The target is a PRC-barrel domain-containing protein from Bacillales: MRTFSLLKGLPVFELKTGNKAGDICDLSISGTGKVQGLLLRKGALLKKTYIINIEDVASFGWDGVMIEDTSVLQAIPKHEDYTCETHNRLTGKMIMSREGERLGLLEDVYFKEELGTIVGYEMSDGFFSDVLEGKRVIKTDDPPAIGKDAIIVNVK

The starting design is a 92-residue minibinder: DRVERIVRELKEAYLEKGNGNSIAHLVRRLPGYNLDFDAKRNEDGTIRLVVYAPDIETGDFRIFRFSLKSVEQLVRAARRVLRRLLREYRAR

In silico complex, binder last:
């Protein structure tokens, strides 16, 4: 299981060459709460952003994310996807229950690597405990509804 | 003491890998829980600690997440999680 904050800045390496392809800068997330891909910054002087579809990741390592080679790098889809921080930003978005209760503001997402399934939403609202008790993470089995104004979750 | 051994090992893993560009990862076991620790230094110099703890009996899971200012706080947070999980298991 991974979270965006741990993946951010992690290098990406090519299995065929051993070369570094770039650094993870964001996640691409669907409106139904699936991590569709990793956003990668590549380049020395003129950095360009690419997407790696989740199914094209060879492995999620602790020292780096592995891809076969740069053939899996794609141009970012024009619209409709959310990201944590870059475009259609999810960080700081309001999280609400299906019953209309405001639960907090999104701080991080927790997902399973195999299919990109989001299993948890971390909140930054002031209802959380002190620094030594950790932050509340909402677990979900149901797909959320992610929109422009809110993330609607089923709280269980 | 198992808790103090795990905490020491997490500290060592963080200082070796997590204070650099990598994620410090540690897998350990307590009665009732599998433990997956991930720790990494953020760009602002704080420490991200995530503890993923699947309950072996129920299949449910616990997540403890911290934003910490020092290795001392990392050690304290990890110890507190471990002592809490042990106490909860013993109360079953």
């Amino acid at each position: 299981m991974r979270t965006f904050s741990l993946l951010k800045g992690l290098p990406v390496f090519e299995l065929k060459t051993g070369n570094k392809a770039g650094d993870i800068c964001d996640l691409s997330i669907s409106g139904t709460g699936k991590v569709q891909g990793l956003l990668l910054r590549k380049g020395a002087l003129l950095k360009k952003t690419y997407i790696i579809n989740i199914e094209d990741v060879a492995s999620f390592g602790w020292d780096g994310v592995m891809i076969e080679d740069t053939s899996v790098l794609q141009a970012i889809p024009k619209h409709e996807d959310y990201t944590c921080e870059t475009h259609n930003r999810l960080t700081g978005k309001m999280i609400m229950s299906r019953e209309g209760e405001r639960l907090g503001l999104l701080e991080d997402v927790y997902f399973k690597e195999e299919l990109g399934t989001i299993v948890g939403y971390e909140m930054s609202d002031g209802f959380f405990s002190d620094v030594l008790e950790g932050k509340r993470v909402i677990k979900t089995d149901d797909p959320p509804a992610i929109g422009k104004d809110a993330i609607i979750v089923n709280v269980k | 003491d198992r808790v103090e051994r795990i905490v020491r090992e997490l500290k060592e893993a963080y200082l070796e890998k997590g204070n650099g560009n990598s994620i410090a990862h540690l897998v350990r076991r307590l009665p009732g829980y599998n433990l997956d620790f991930d720790a990494k230094r953020n760009e602002d110099g704080t420490i991200r600690l995530v503890v993923y703890a699947p309950d072996i009996e129920t299949g449910d899971f616990r997540i403890f997440r911290f934003s910490l200012k020092s290795v001392e706080q990392l050690v304290r947070a990890a110890r507190r999680v471990l002592r809490r999980l042990l106490r909860e298991y013993r109360a079953r």

One side of the site is formed by the target's N-terminal residues, including M1, S5 and L6, and a loop bearing W62 and D63. The other includes the strand residues D108, Y110 and E122 and the stretch from V131 to K139. The binder covers this mix of nonpolar and charged surface mainly with its four strands, helped by a loop and two helices.

The structures here are modeled, so read every effect on binding as a prediction, not a measurement. Each variant is made from, and compared with, the best design so far, called the template. Edits always refer to binder residues.

K17H, in the first helix, scores far below the starting template. The lysine forms a salt bridge with target D63, which a shorter, mostly neutral histidine is unlikely to maintain. The variant cannot be placed reliably on the target, however, so its own contacts are unknown.

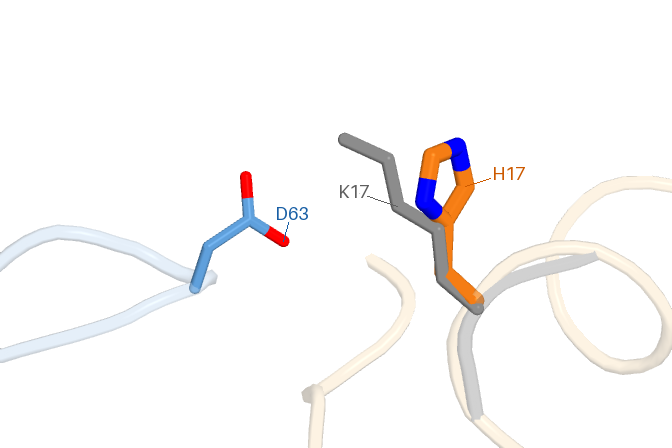
K17H is laid onto the template's pose near target D63, with the old side chain in gray, the new one in orange and the target in blue. The close-ups each come from a single predicted structure, whose polar contacts are dashed; the description keeps to bonds found in a majority of the models.

D38Q, in the second strand, is predicted to strengthen binding greatly and becomes the template. The aspartate lies against target L6 and W62. Glutamine keeps both contacts and adds a hydrogen bond to the backbone of target M1. Its longer reach probably helps, as may removing a charge from nonpolar surroundings. Elsewhere, binder H25 gains a hydrogen bond to target W62, and binder R84 a salt bridge with target E133.

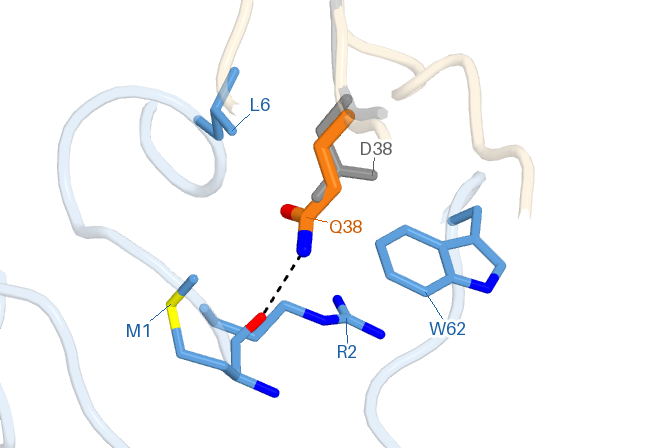
D38Q is shown with target M1, R2, L6 and W62.

Q38H, at the same position, is expected to give a much weaker binder, so glutamine stays. Histidine still meets target L6 and W62 but loses the hydrogen bond to M1. Both aspartate and histidine lack that bond and trail glutamine, which suggests that removing the charge is not enough.

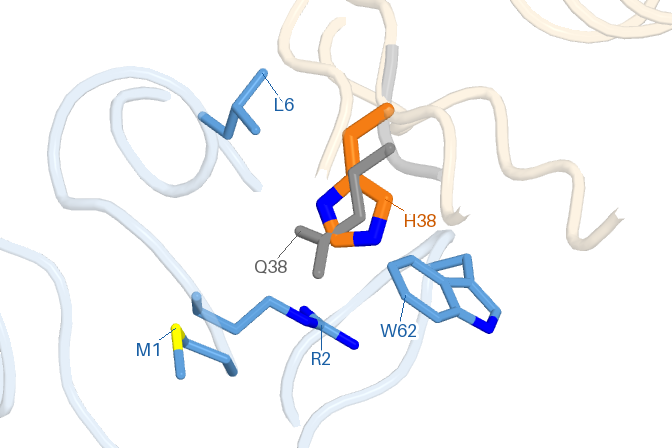
Q38H is shown with target M1, R2, L6 and W62.

Y52F, in the third strand, scores about level with the template and is not kept. Either ring rests against target M1, so the tyrosine hydroxyl seems to add little in this template.

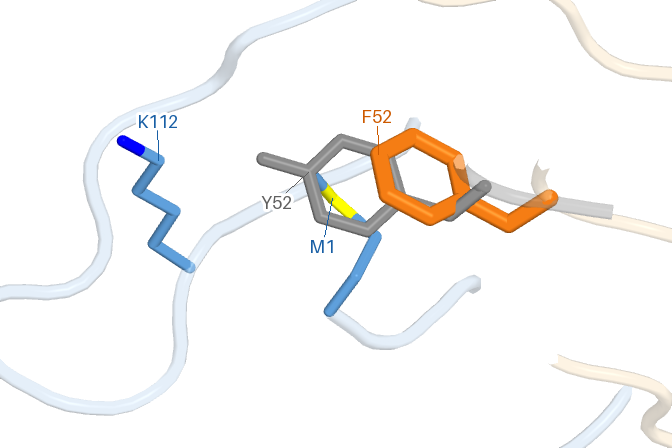
Y52F appears beside target M1 and K112.

K40Q+F61L, in the second and fourth strands, is predicted to weaken binding sharply. Binder K40 hydrogen-bonds to the backbone of target L6 and K8, whereas glutamine reaches only L6. Binder F61 lies against target V119 and K139 and makes a backbone hydrogen bond to K139; leucine gives these up and touches target M1 instead. Either loss could matter, and the pair does not separate them.

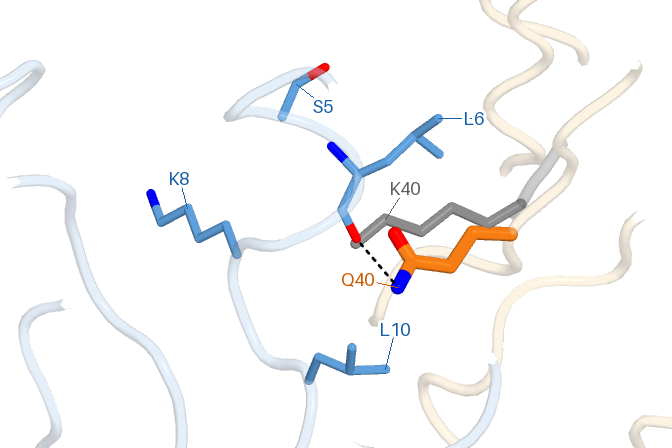
The K40Q edit is shown with target S5, L6, K8 and L10.

V50S, in the third strand, scores below the template. Valine fits against target L6 and Y110, while the smaller, polar serine hardly reaches them. The binder's second helix gains contacts, including salt bridges from R80 to target D130 and E133, but these apparently do not repay the lost nonpolar packing.

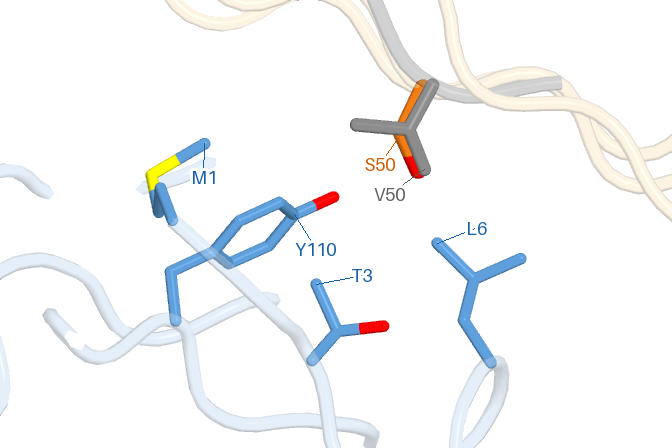
V50S appears among target M1, T3, L6 and Y110.

R48K, also in the third strand, is expected to make a stronger binder and is carried forward. Lysine preserves the arginine's hydrogen bond to target S5, its contact with L6 and its salt bridges with D108 and E122, losing only some packing against S5. The slimmer charged tip may fit more easily, but the contacts do not explain the gain.

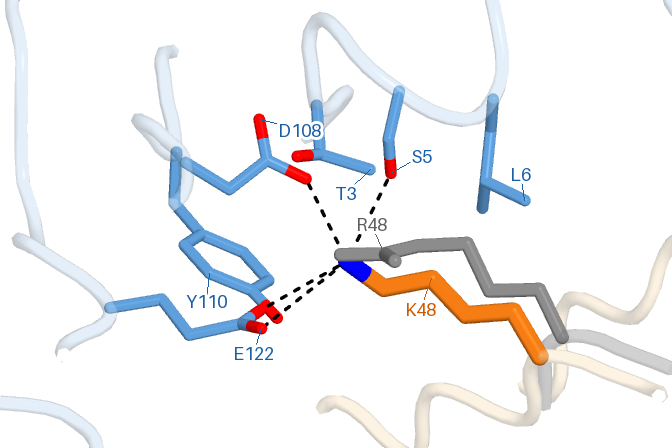
R48K is shown with target T3, S5, L6, D108, Y110 and E122.

Y52F, now made on the template carrying K48, is predicted to weaken binding. Here the tyrosine hydrogen-bonds to target K112 as well as touching M1. Phenylalanine keeps the M1 contact and adds one with target Y110, but has no hydroxyl for K112. That probably explains why an edit that was neutral earlier now has a cost: a side chain's value depends on the design around it.

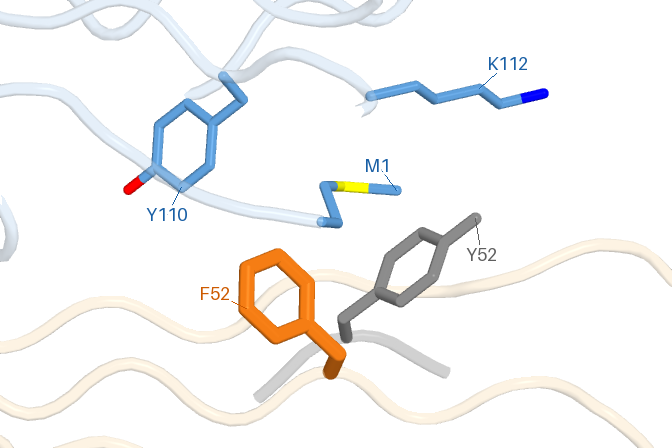
Y52F appears with target M1, Y110 and K112.

With K17E, the variant scores below the template. Reversing the charge replaces the salt bridge to target D63 with two acidic groups close together, which should repel. Binder N21 also loses its hold on target G9, including a hydrogen bond to the backbone.

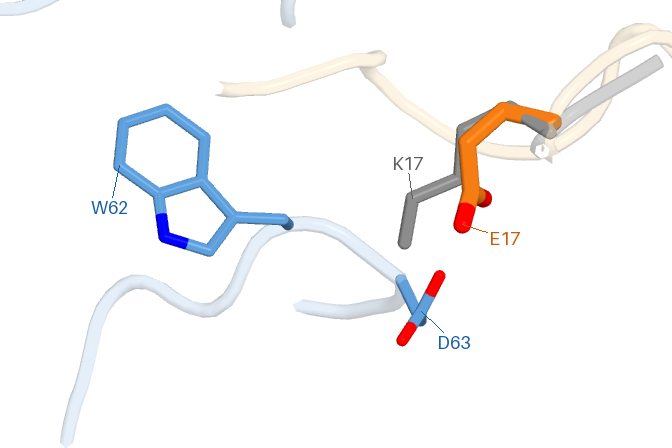
K17E is shown near target W62 and D63.

F61Y+R80W, in the fourth strand and second helix, is expected to be a far weaker binder. Tyrosine keeps the contacts with target K139, but trades packing against V119 for a hydrogen bond to its backbone. Binder R80 only grazes target L132, and the tryptophan settles against E133. The link from binder N21 to target G9 is lost too. A hydroxyl may suit position 61 poorly, or a bulky ring position 80, but neither edit can be blamed alone.

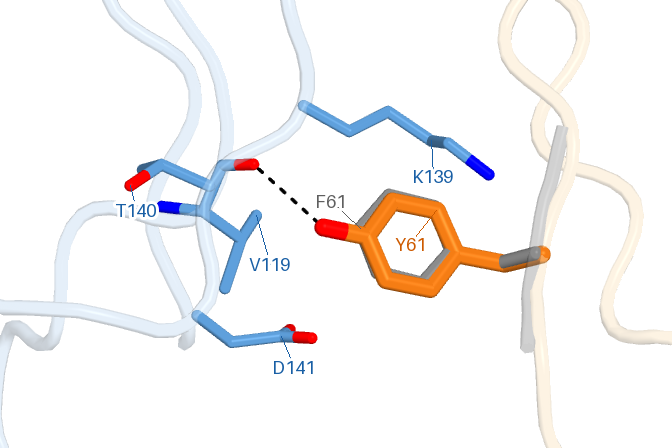
The F61Y edit is shown with target V119, K139, T140 and D141.

For K17Y, the prediction is weaker binding. Tyrosine makes only glancing contact with target D63, and binder N21 again lets go of target G9. Histidine, glutamate and tyrosine all fall short of lysine, pointing to a need for positive charge here, though that does not explain why histidine fares worst.

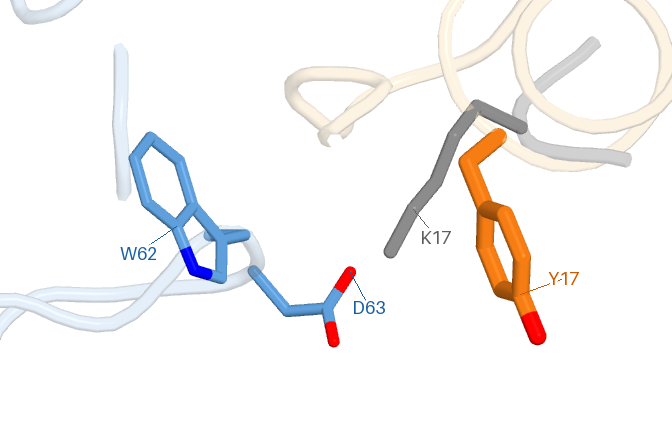
K17Y is shown near target W62 and D63.

V50Y scores far below the template. Tyrosine keeps the valine's contacts with target L6 and Y110, adds T3 and S5, and hydrogen-bonds to D108. But the binder shifts, and its K48 loses the hydrogen bond to target S5 and the salt bridges with D108 and E122. The ring seems too large for the space, gaining contacts at its neighbor's expense.

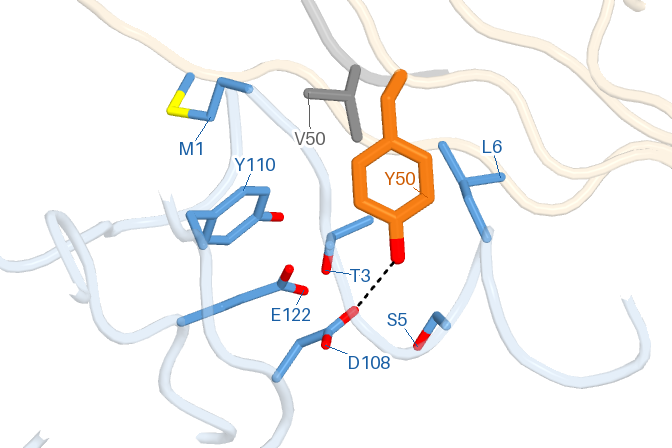
V50Y appears among target M1, T3, S5, L6, D108, Y110 and E122.

F64Y, in the fourth strand, is predicted to weaken binding. Phenylalanine just brushes target G134, while tyrosine lies against E133. The added hydroxyl finds no hydrogen bond on the target, but the contacts offer no clear reason for the decline.

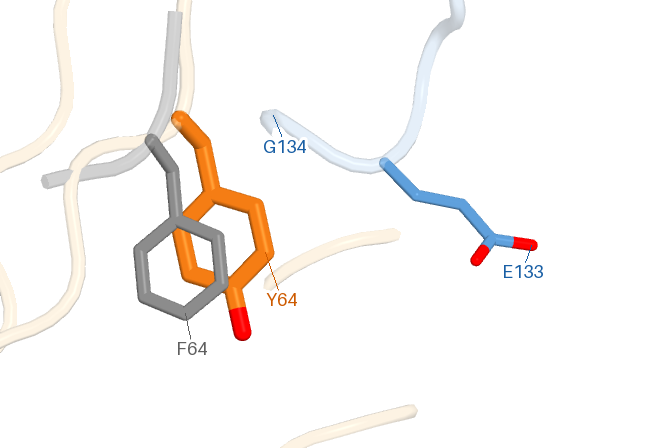
F64Y is shown beside target E133 and G134.

I23Y, in the loop before the first strand, is expected to give a much weaker binder. Isoleucine nestles against target L6 and W62, and its backbone hydrogen-bonds to that of W62. Tyrosine keeps the packing, reaches target L10 and hydrogen-bonds to R2, but the backbone pairing disappears, as does the bond from binder N21 to target G9. The larger side chain may push the loop out of position.

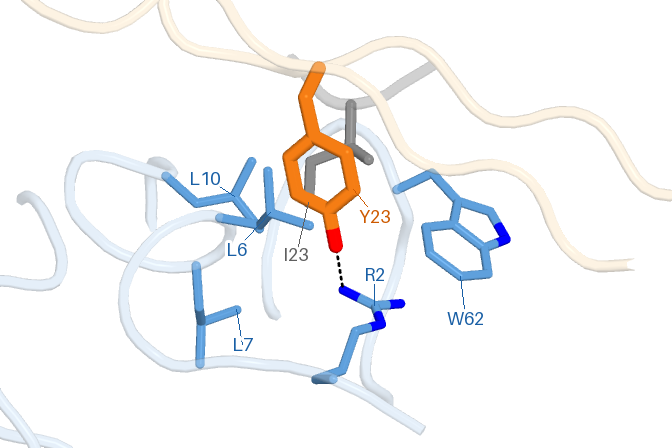
I23Y appears with target R2, L6, L7, L10 and W62.

N42L+R65S, in the second and fourth strands, scores above the template, and both edits are kept. Asparagine has no lasting contact with the target, whereas leucine leans on target S5. Binder R65 forms salt bridges with target E107 and E122; serine instead hydrogen-bonds to Y110 and E122 and pairs its backbone with that of K135. Binder I23 also gains contact with target L10, and binder R76 with target L132. Added packing and closer backbone pairing are both plausible causes, so neither edit gets sole credit.

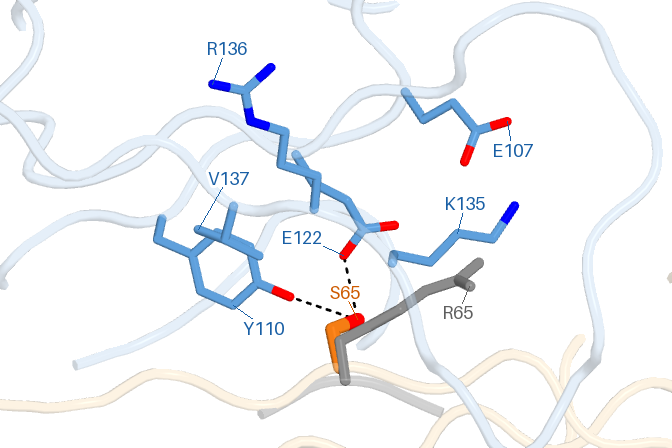
The R65S edit is shown with target E107, Y110, E122, K135, R136 and V137.

R76K, in the second helix, leaves predicted binding essentially unchanged, and the template stands. Both long, basic side chains lie against target L132. A salt bridge appears between binder E43 and target K8, without evident benefit.

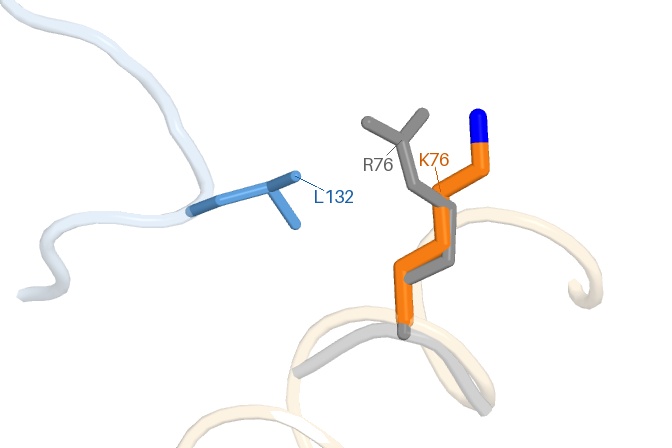
R76K is shown beside target L132.

A39L, in the second strand, scores about the same as the template and is not adopted. Alanine and leucine alike only skim target L6, so the extra bulk seems to add no useful surface. Binder Q38 and V50 also lose their packing against target L6, at no clear cost.

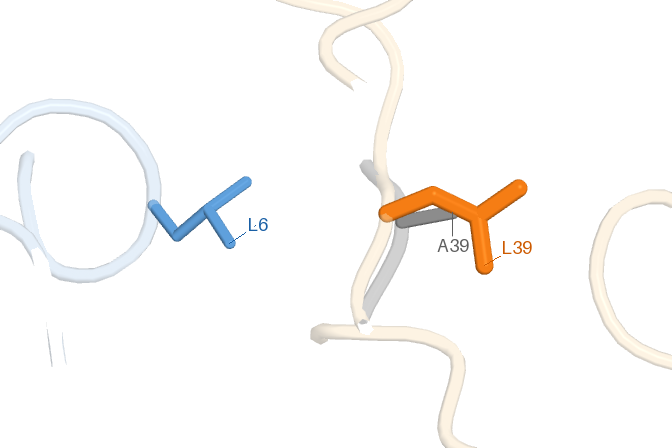
A39L is shown beside target L6.

The best design overall carries D38Q+N42L+R48K+R65S and scores far above the start, with a confidently predicted interface: DRVERIVRELKEAYLEKGNGNSIAHLVRRLPGYNLDFQAKRLEDGTIKLVVYAPDIETGDFRIFSFSLKSVEQLVRAARRVLRRLLREYRAR

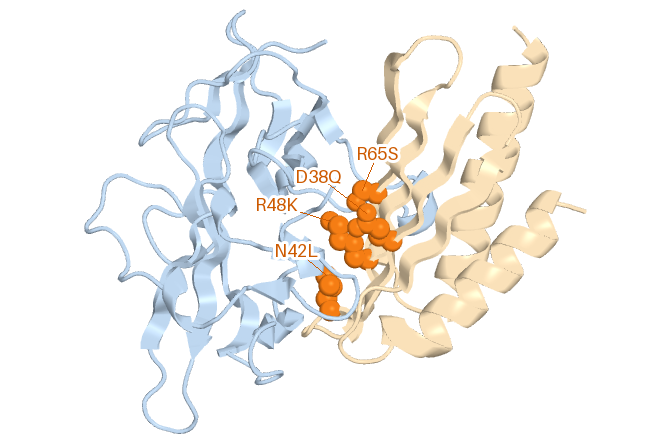
The whole final complex is shown with the target in pale blue, the binder in pale orange and the side chains that differ from the start as orange spheres.

The predictions favor a binder that covers target L6, W62 and Y110 with compact nonpolar side chains. Isoleucine suits binder position 23, where the backbone pairs with target W62, and valine suits position 50, where serine seems too small or polar and tyrosine too large. Around this patch, they favor well-placed polar groups: glutamine at 38 for the backbone of target M1, tyrosine at 52 where it can reach target K112, lysine at 17 for target D63, and lysine at 48 for target D108 and E122.

Evidence from paired edits is less specific. It supports leucine at 42 together with serine at 65, and argues for keeping binder K40 against the backbone of target L6 and K8, and binder F61 beside target K139. Phenylalanine is preferred to tyrosine at binder position 64, while positions 39 and 76 tolerate the replacements tried.

The changes to avoid are removing the positive charge opposite target D63, dropping hydrogen bonds to the target's backbone, and putting large rings at binder positions 23 and 50. In these models, extra contacts do not help when they displace the interactions already holding the binder in place.